# Editing an antibody against a PemK-like protein

The target is a PemK-like protein. Its binding site spans several strands, the neighbouring loops and a partly helical stretch near the N-terminus.

Target sequence: MNSMTLMRRFILRDNSSLVGTIKSSRMPYYDVSTSSIKFKARPVLILKAENESGFSDFTVLPISSISKKKNIDPKFDVEVPKNMYPLLQLTKDECYIRCGKFMTIHQNDLGIPEISNLKDSYPDLWEHIISLAKEYISDVK

Starting antibody Fv: VH: QVQLQESGPGLVKPSQTLSLTCSFSGFTFTAKSMGIGWIRQPSGKGLEWLAHIYWDDDKDYNPSLKSRLTISKDTSKNQVSLKITSVTAADTAVYFCARYQEGDEYRNSWGQGTLVTVSS VL: DIQMTQSTSSLSASVGDRVTITCRASQSVHHWVNWYQQKPGKAVKLLIYWTDIRASGVPSRFSGSGSGTDYTLTISSLQQEDFATYFCQQDYGVPLTFGQGTKLEIK

Here is the predicted structure of the unmutated complex.
């Protein structure tokens, strides 16, 4: 048994069970003041696991509080107000699932506990999100 | 405002069971990404992680101490408890509880600690 | 177990100094490193998590960096309230482990 056997419990899970869950992520951003890449924590919705087990990359959608209403995409940003979606367990009152902002993130950049399970708690919302994500991809030329 | 407060017996005799309680306020233990853990620090020494418990009652224990440790929660009382069986002088330390919560904002808060002395 | 080593146990500095505290893991911990500040009689305070993300309410003079096995905490301009003991910690593997601490003292 090597040193990996004492890794946190998530590494041994079936990665397909993570689809539809919300987890925190270590997400890069460009910091203008230092002219460098920095990181911040941001929740993501997991759409796809690249591997069924073991270490994996994941396809995710970011979840963001969008403070400037002009930056909201009226078609592809799905509002999930805390009072309508309390089971998502987000701490900010007004968050958006950004269905046009796909990204790939490695499992080591995802938090260990799930924040919530959107697919199980809100299956109609899940289907709506998937429909919008597929529509966004269909527009790529 | 988030607060955690440890309470314990102060003095415990060798071979007895040490019971510790973490009482918290300003949050509830209902978030899926939340865990509460116990850490100890012997006088003049480093920090030793003991255990974490998550909202779904899943638990992680320090393997070197696992046979002696039991962590549990009572969410109706906003409390998490730790028991350590068969204590010796090596268990004398300041005991801390700490909250961990991931989300759209990372949150980590510690109590001020409670001293437990194991002595005849 | 993953060992976290802070090779410097104490460090003297003056207000305004730039201070760097280092931490080495016995194996790669893949950015799962946190930094804490401890003062006598006070609750331990998280400063940095996931190597380089500053916790809420932590002044911008605190920053972290590193990868693989080598991690650092930097205080860019030391203030009077920064004299404390600093611990690194990995939460990549179980058991979670801490460095032995670096006590930052006034020169």
């Amino acid at each position: 048994m090597n040193s990996m056997t004492l890794m946190r419990r998530f590494i041994l899970r079936d990665n397909s069970s993570l689809v539809g869950t919300i987890k925190s992520s270590r997400m890069p951003y460009y910091d203008v003041s230092t002219s460098s890449i920095k990181f911040k924590a941001r929740p993501v919705l997991i759409l796809k696991a690249e591997n069924e087990s073991g270490f994996s990359d994941f396809t995710v959608l970011p979840i963001s509080s969008i403070s400037k209403k002009k930056n909201i995409d009226p078609k592809f940003d799905v509002e999930v107000p805390k009072n309508m979606y309390p089971l998502l367990q987000l701490t900010k009152d007004e968050c958006y699932i950004r269905c046009g902002k796909f990204m790939t993130i490695h499992q080591n950049d995802l938090g260990i506990p799930e924040i919530s399970n959107l697919k199980d708690s809100y299956p109609d919302l899940w289907e709506h999100i998937i429909s919008l994500a597929k529509e966004y991809i269909s527009d790529v030329k | 405002q988030v607060q955690l407060q440890e309470s314990g017996p102060g003095l415990v005799k060798p071979s007895q069971t040490l019971s510790l309680t973490c009482s918290f306020s300003g949050f509830t233990f209902t978030a899926k990404s939340m865990g509460i853990g116990w850490i100890r620090q012997p006088s003049g020494k480093g920090l030793e992680w003991l255990a974490h418990i998550y909202w779904d009652d899943d638990k992680d224990y320090n393997p070197s101490l696992k046979s002696r440790l039991t962590i549990s929660k009572d969410t109706s009382k906003n409390q998490v408890s730790l028991k350590i069986t068969s204590v010796t002088a090596a268990d004398t330390a300041v005991y801390f509880c700490a909250r961990y919560q991931e989300g759209d904002e990372y949150r980590n808060s510690w109590g001020q600690g409670t001293l437990v002395t194991v002595s005849s | 177990d993953i060992q976290m080593t802070q090779s410097t146990s104490s460090l003297s500095a003056s207000v305004g100094d730039r201070v760097t505290i280092t931490c080495r893991a016995s194996q790669s911990v893949h950015h799962w490193v946190n930094w804490y500040q401890q003062k006598p009689g006070k609750a331990v305070k998280l400063l940095i998590y996931w190597t380089d993300i500053r916790a809420s309410g932590v002044p911008s003079r605190f920053s972290g960096s590193g990868s693989g096995t080598d991690y650092t905490l930097t205080i860019s301009s030391l203030q009077q309230e920064d004299f404390a003991t600093y611990f690194c910690q990995q939460d990549y593997g179980v058991p979670l482990t801490f460095g032995q601490g670096t006590k930052l003292e006034i020169k």

Computation, not experiment, supplies every structure and every verdict on whether an edit strengthens, weakens or maintains binding. Antibody residues are marked heavy or light and numbered sequentially along each chain. Each design is built on, and compared with, the best so far, called the reference.

## Heavy A31N+E102W, light V94M

Problem: Heavy A31 grazes target Q89, heavy E102 rests against target P113, and light V94 against target L6. What follows from heavy A31N+E102W with light V94M?

Solution: Predicted affinity is about the same, and the reference stays. The asparagine hydrogen-bonds to target Q89 and the tryptophan covers target S24 and P113, but the methionine leaves target L6. Gains and losses may cancel.

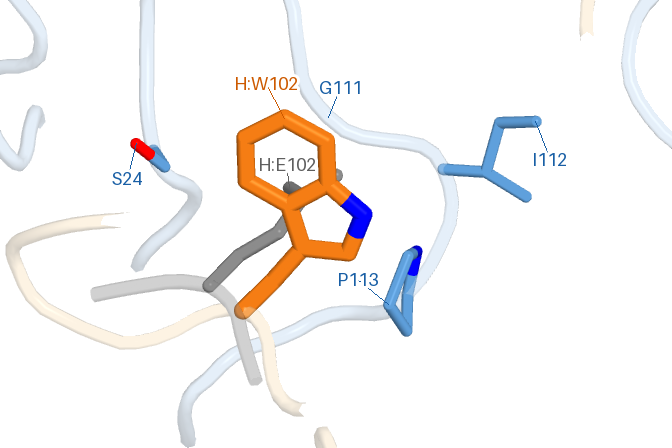
Heavy E102W, old side chain gray and new orange, with target S24, I112 and P113 in blue. The close-ups each come from a single predicted structure, whose polar contacts are dashed; the text goes by what most predictions agree on, which may be fewer bonds.

## Heavy A31L, light Y92D

Problem: Heavy A31 just reaches target Q89, while light Y92 lies against target M7. How does heavy A31L with light Y92D fare?

Solution: It ranks lower and is dropped. The leucine meets target Q89, but the aspartate only brushes target F10, and light H30 and W32 lose their hydrogen bonds to target N108. Removing the aromatic ring may loosen this patch.

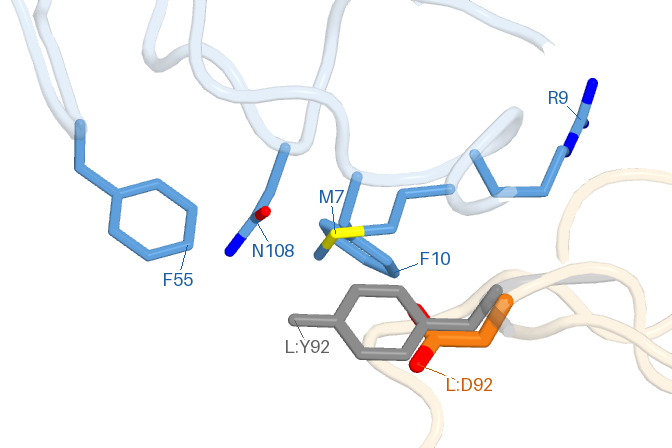
Light Y92D with target M7, F10 and N108.

## Heavy K32S+E102G

Problem: Heavy K32 forms a salt bridge with target E114 and a backbone hydrogen bond to target Q89, and heavy E102 contacts target P113. What does heavy K32S+E102G do?

Solution: Predicted affinity is far lower, so the edits are discarded. The model finds no reliable placement for the antibody, leaving no contacts to interpret. Glycine might make the third heavy-chain loop too flexible.

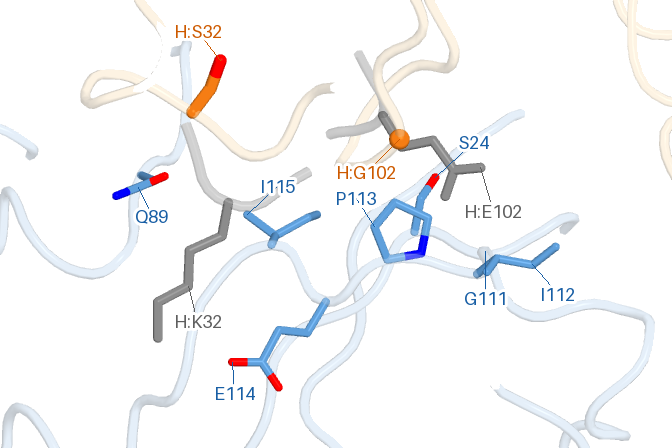
Heavy K32S+E102G laid onto the earlier design's pose, with target Q89, P113 and E114.

## Heavy A31L+G35R+E105D

Problem: Heavy A31 skims target Q89, and heavy G35 and E105 have no lasting target contact. Does heavy A31L+G35R+E105D matter?

Solution: It is predicted to stabilize the complex and becomes the reference. The leucine settles against target Q89, the aspartate grazes target T91, and the arginine finds no steady partner on the target. Heavy Y54 now meets target P113, and light W50 meets target A41. A closer overall fit seems plausible, though no single edit can be credited.

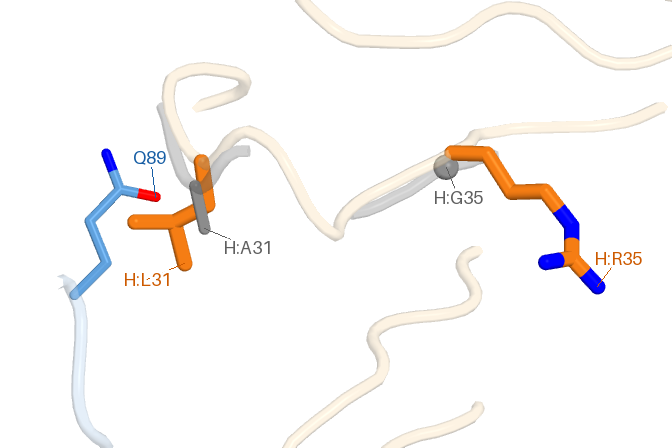
Heavy A31L+G35R with target Q89.

## Heavy Y54W+D56S

Problem: Heavy Y54 leans on target P113, whereas heavy D56 makes no consistent target contact. Where does heavy Y54W+D56S rank?

Solution: It ranks higher, and both edits carry forward. The tryptophan stays on target P113. The heavy T30 backbone bonds to target Q89, heavy K32 reaches target I115, and heavy D104 reaches target L90. Heavy S33 loses its backbone bond to target E114, and light D91 its salt bridge with target R9. The benefit may lie in this wider resettling.

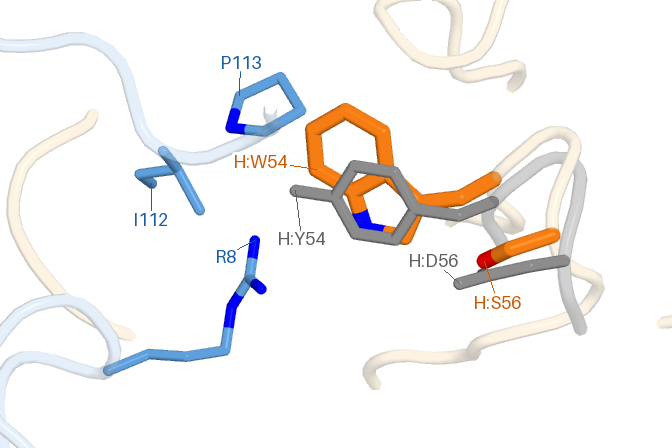
Heavy Y54W+D56S with target R8, I112 and P113.

## Light W32R

Problem: Light W32 touches target R9, L110 and G111 and hydrogen-bonds to the backbone of target N108. What happens with light W32R?

Solution: Predicted affinity is higher, making this the reference. The arginine lies along target I112 and light W50 gains contact with target D109, while light Y92 leaves target R9 and F10. A slender, flexible side chain may fit beside this target loop more easily than a rigid double ring.

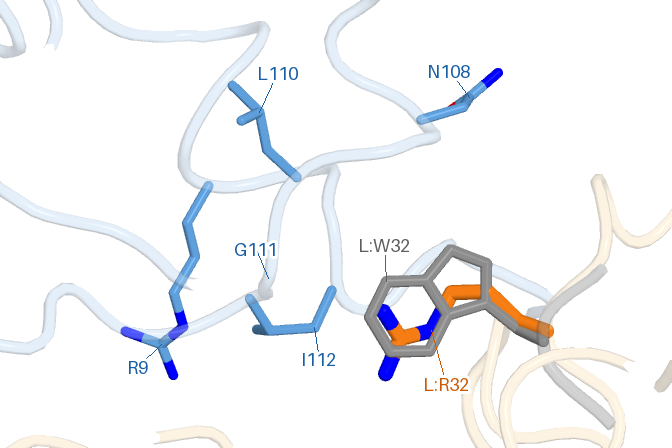
Light W32R with target R9, N108, L110, G111 and I112.

## Heavy L31D+K32M, light W50Q

Problem: Heavy L31 rests on target Q89, heavy K32 pairs with target E114, and light W50 spans target S25, R26, D109, L110 and G111. What comes of heavy L31D+K32M with light W50Q?

Solution: The combination is predicted to destabilize the complex greatly and is set aside. The glutamine retains only target R26, the aspartate scarcely reaches target Q89, and the methionine cannot form the salt bridge. Losing the broad ring that bridges two target segments is a likely cause, although the heavy edits may contribute.

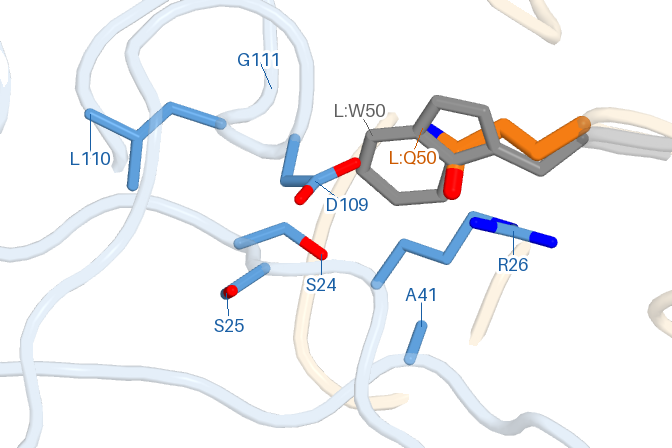
Light W50Q with target S25, R26, D109, L110 and G111.

## Heavy S33D, light V94Y

Problem: Heavy S33 touches target I115. Light V94 sits against target L6 and shares a backbone hydrogen bond with target M4. How does heavy S33D with light V94Y compare?

Solution: This design ranks lower, leaving the reference in place. The tyrosine contacts target L6 and R9 but loses the backbone bond. The aspartate adds target P113, yet heavy T30 and K32 lose their bonds to target Q89. Extra bulk, or a negative charge near target E114, may displace the loops.

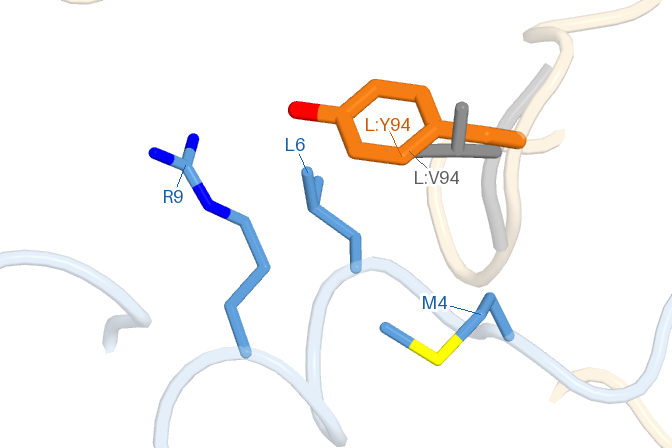
Light V94Y with target M4, L6 and R9.

## Heavy D105S

Problem: Heavy D105 makes only glancing contact with target K92. What is the effect of removing its charge through heavy D105S?

Solution: Predicted affinity is essentially unchanged, and the edit is not kept. The serine skims target T91 and K92, and heavy W54 picks up target F10. The charge apparently contributes little.

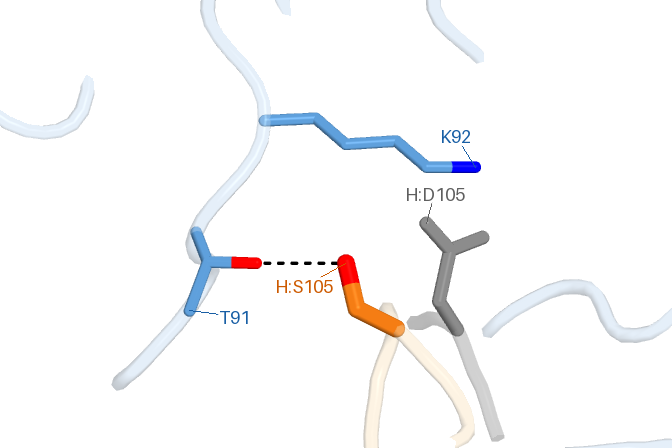
Heavy D105S with target T91 and K92.

## Heavy D105E

Problem: Heavy D105E restores the starting glutamate where the aspartate brushes target K92. Does the length of the acid matter?

Solution: The design ranks level with the reference, which stays. Glutamate touches target K92 just as lightly. This suggests that the earlier gain from heavy A31L+G35R+E105D owes little to its last edit.

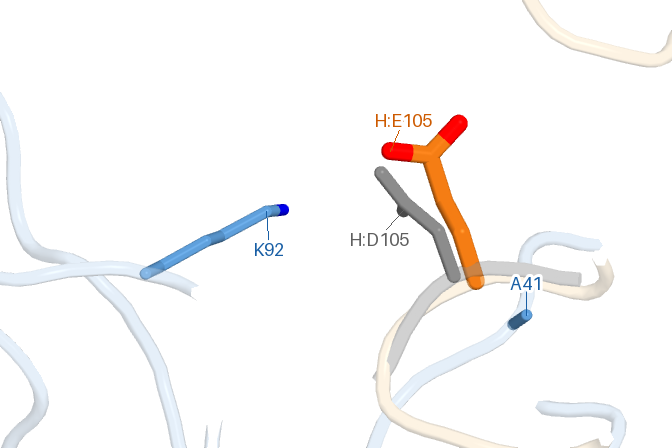
Heavy D105E with target A41 and K92.

## Heavy W54K

Problem: Heavy W54 covers target I112 and P113. What does heavy W54K change?

Solution: The predicted stability of the complex holds about steady, and tryptophan is retained. The lysine has no lasting target contact, heavy S33 gains target P113, and heavy K32 loses its packing against target E114. The ring seems dispensable, perhaps because neighbours compensate.

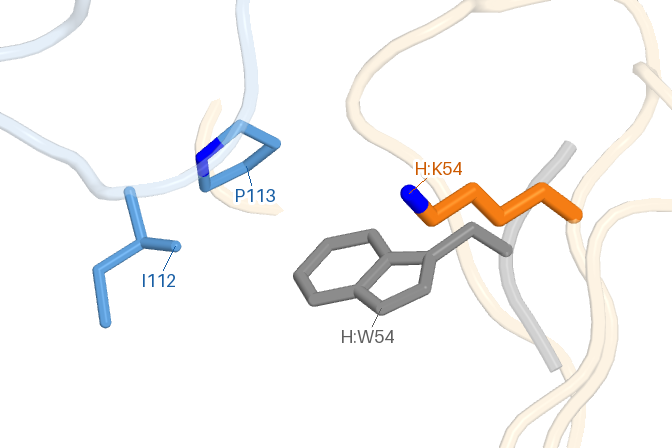
Heavy W54K with target I112 and P113.

## Heavy D58W, light D52L+V94Y

Problem: Heavy D58 grazes target R9. Light D52 forms a salt bridge with target R26 and touches target F39, while light V94 holds target M4 and L6. What results from heavy D58W with light D52L+V94Y?

Solution: The design ranks far lower and is discarded. The tryptophan rests on target R9 and the leucine keeps target F39, but the salt bridge disappears. The tyrosine leaves target L6 and only brushes target M4. Weakening two separate anchors probably outweighs the added packing.

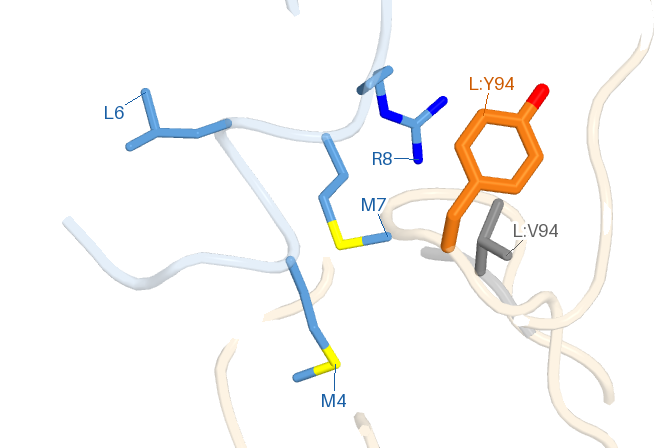
Light V94Y with target M4, L6, M7 and R8.

## Heavy K32S, light V94L

Problem: Heavy K32 engages target Q89, E114 and I115, and light V94 engages target M4 and L6. How does heavy K32S with light V94L fare?

Solution: There is no clear shift in predicted affinity, so the reference stands. The serine gives up the salt bridge but bonds to target Q89 through both backbone and side chain. The leucine preserves the valine's contacts. This tolerance of serine points to the glycine in heavy K32S+E102G as the likelier trouble, though the surrounding sequence differs.

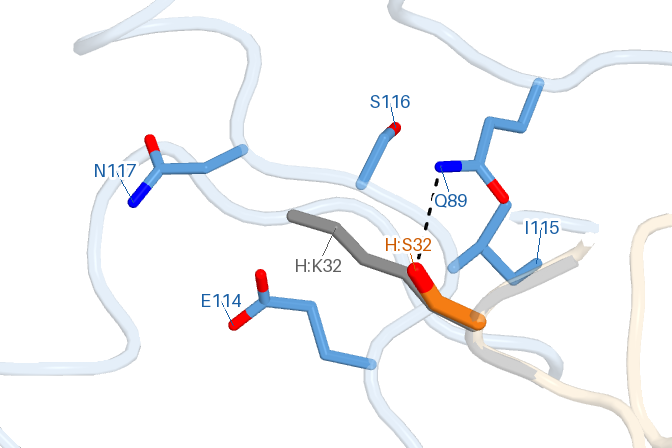
Heavy K32S with target Q89, E114 and I115.

## Heavy L31H+Q101S, light G93Q

Problem: Heavy L31 lies against target Q89, heavy Q101 skims target T91, and light G93 lightly touches target M4, T5 and L6. What does heavy L31H+Q101S with light G93Q do?

Solution: It is predicted to destabilize the complex and is not adopted. The histidine hydrogen-bonds to target Q89 and the new glutamine contacts target S3, M4 and T5, while the serine makes no steady contact. Heavy T30 and K32 lose their backbone bonds to target Q89, which the new contacts may not repay.

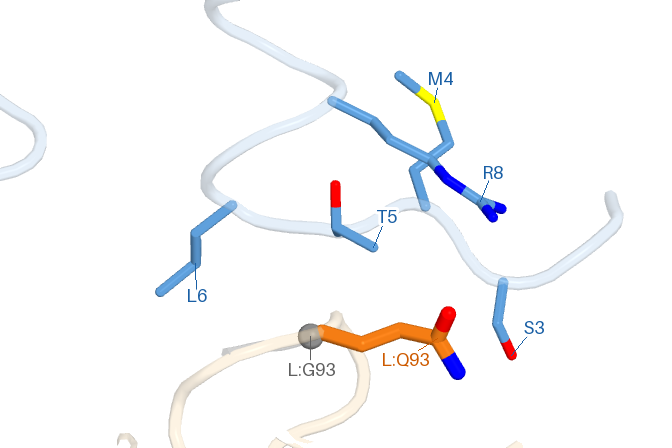
Light G93Q with target S3, M4, T5 and L6.

## The final design and what the target favors

The best design carries heavy A31L+G35R+Y54W+D56S+E105D and light W32R, and its predicted affinity is far higher than that of the start.

Final sequence: VH: QVQLQESGPGLVKPSQTLSLTCSFSGFTFTLKSMRIGWIRQPSGKGLEWLAHIWWSDDKDYNPSLKSRLTISKDTSKNQVSLKITSVTAADTAVYFCARYQEGDDYRNSWGQGTLVTVSS VL: DIQMTQSTSSLSASVGDRVTITCRASQSVHHRVNWYQQKPGKAVKLLIYWTDIRASGVPSRFSGSGSGTDYTLTISSLQQEDFATYFCQQDYGVPLTFGQGTKLEIK

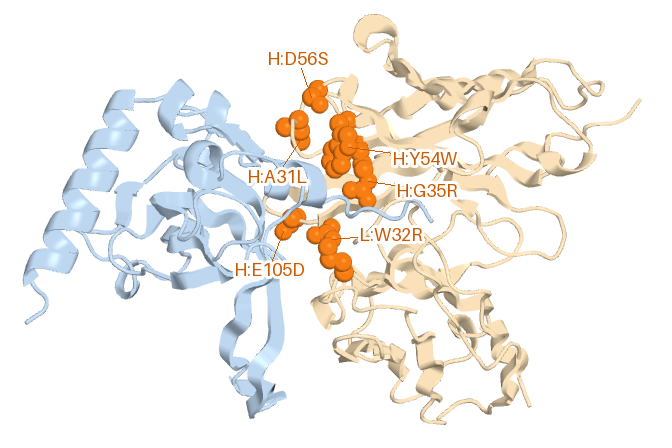
The final complex, with the target pale blue, the antibody pale orange and side chains that differ from the start as orange spheres.

On the light chain, the predictions favor arginine over tryptophan at position 32, beside target I112, the only gain traced to a single edit. Combined edits suggest keeping the broad aromatic light W50 across target S25, R26 and D109 to G111, the acidic light D52 opposite target R26, and the aromatic light Y92. Light 94 appears to suit valine or leucine, which fit against target L6 and preserve the backbone bond to target M4.

On the heavy chain, the models favor a loop at positions 30 to 32 whose backbone bonds to target Q89. Heavy E102 sits at target P113, where tryptophan also seems tolerated. Heavy G103 and D104 bond to target S24 and T91 respectively, though neither is varied. Heavy 54 and 105 accept several side chains, and the heavy K32 salt bridge appears replaceable.

The predictions discourage glycine at heavy 102, aspartate at heavy 33 or light 92, tyrosine at light 94, and removing the light W50 ring or light D52 charge. Each of these warnings rests on designs with several edits.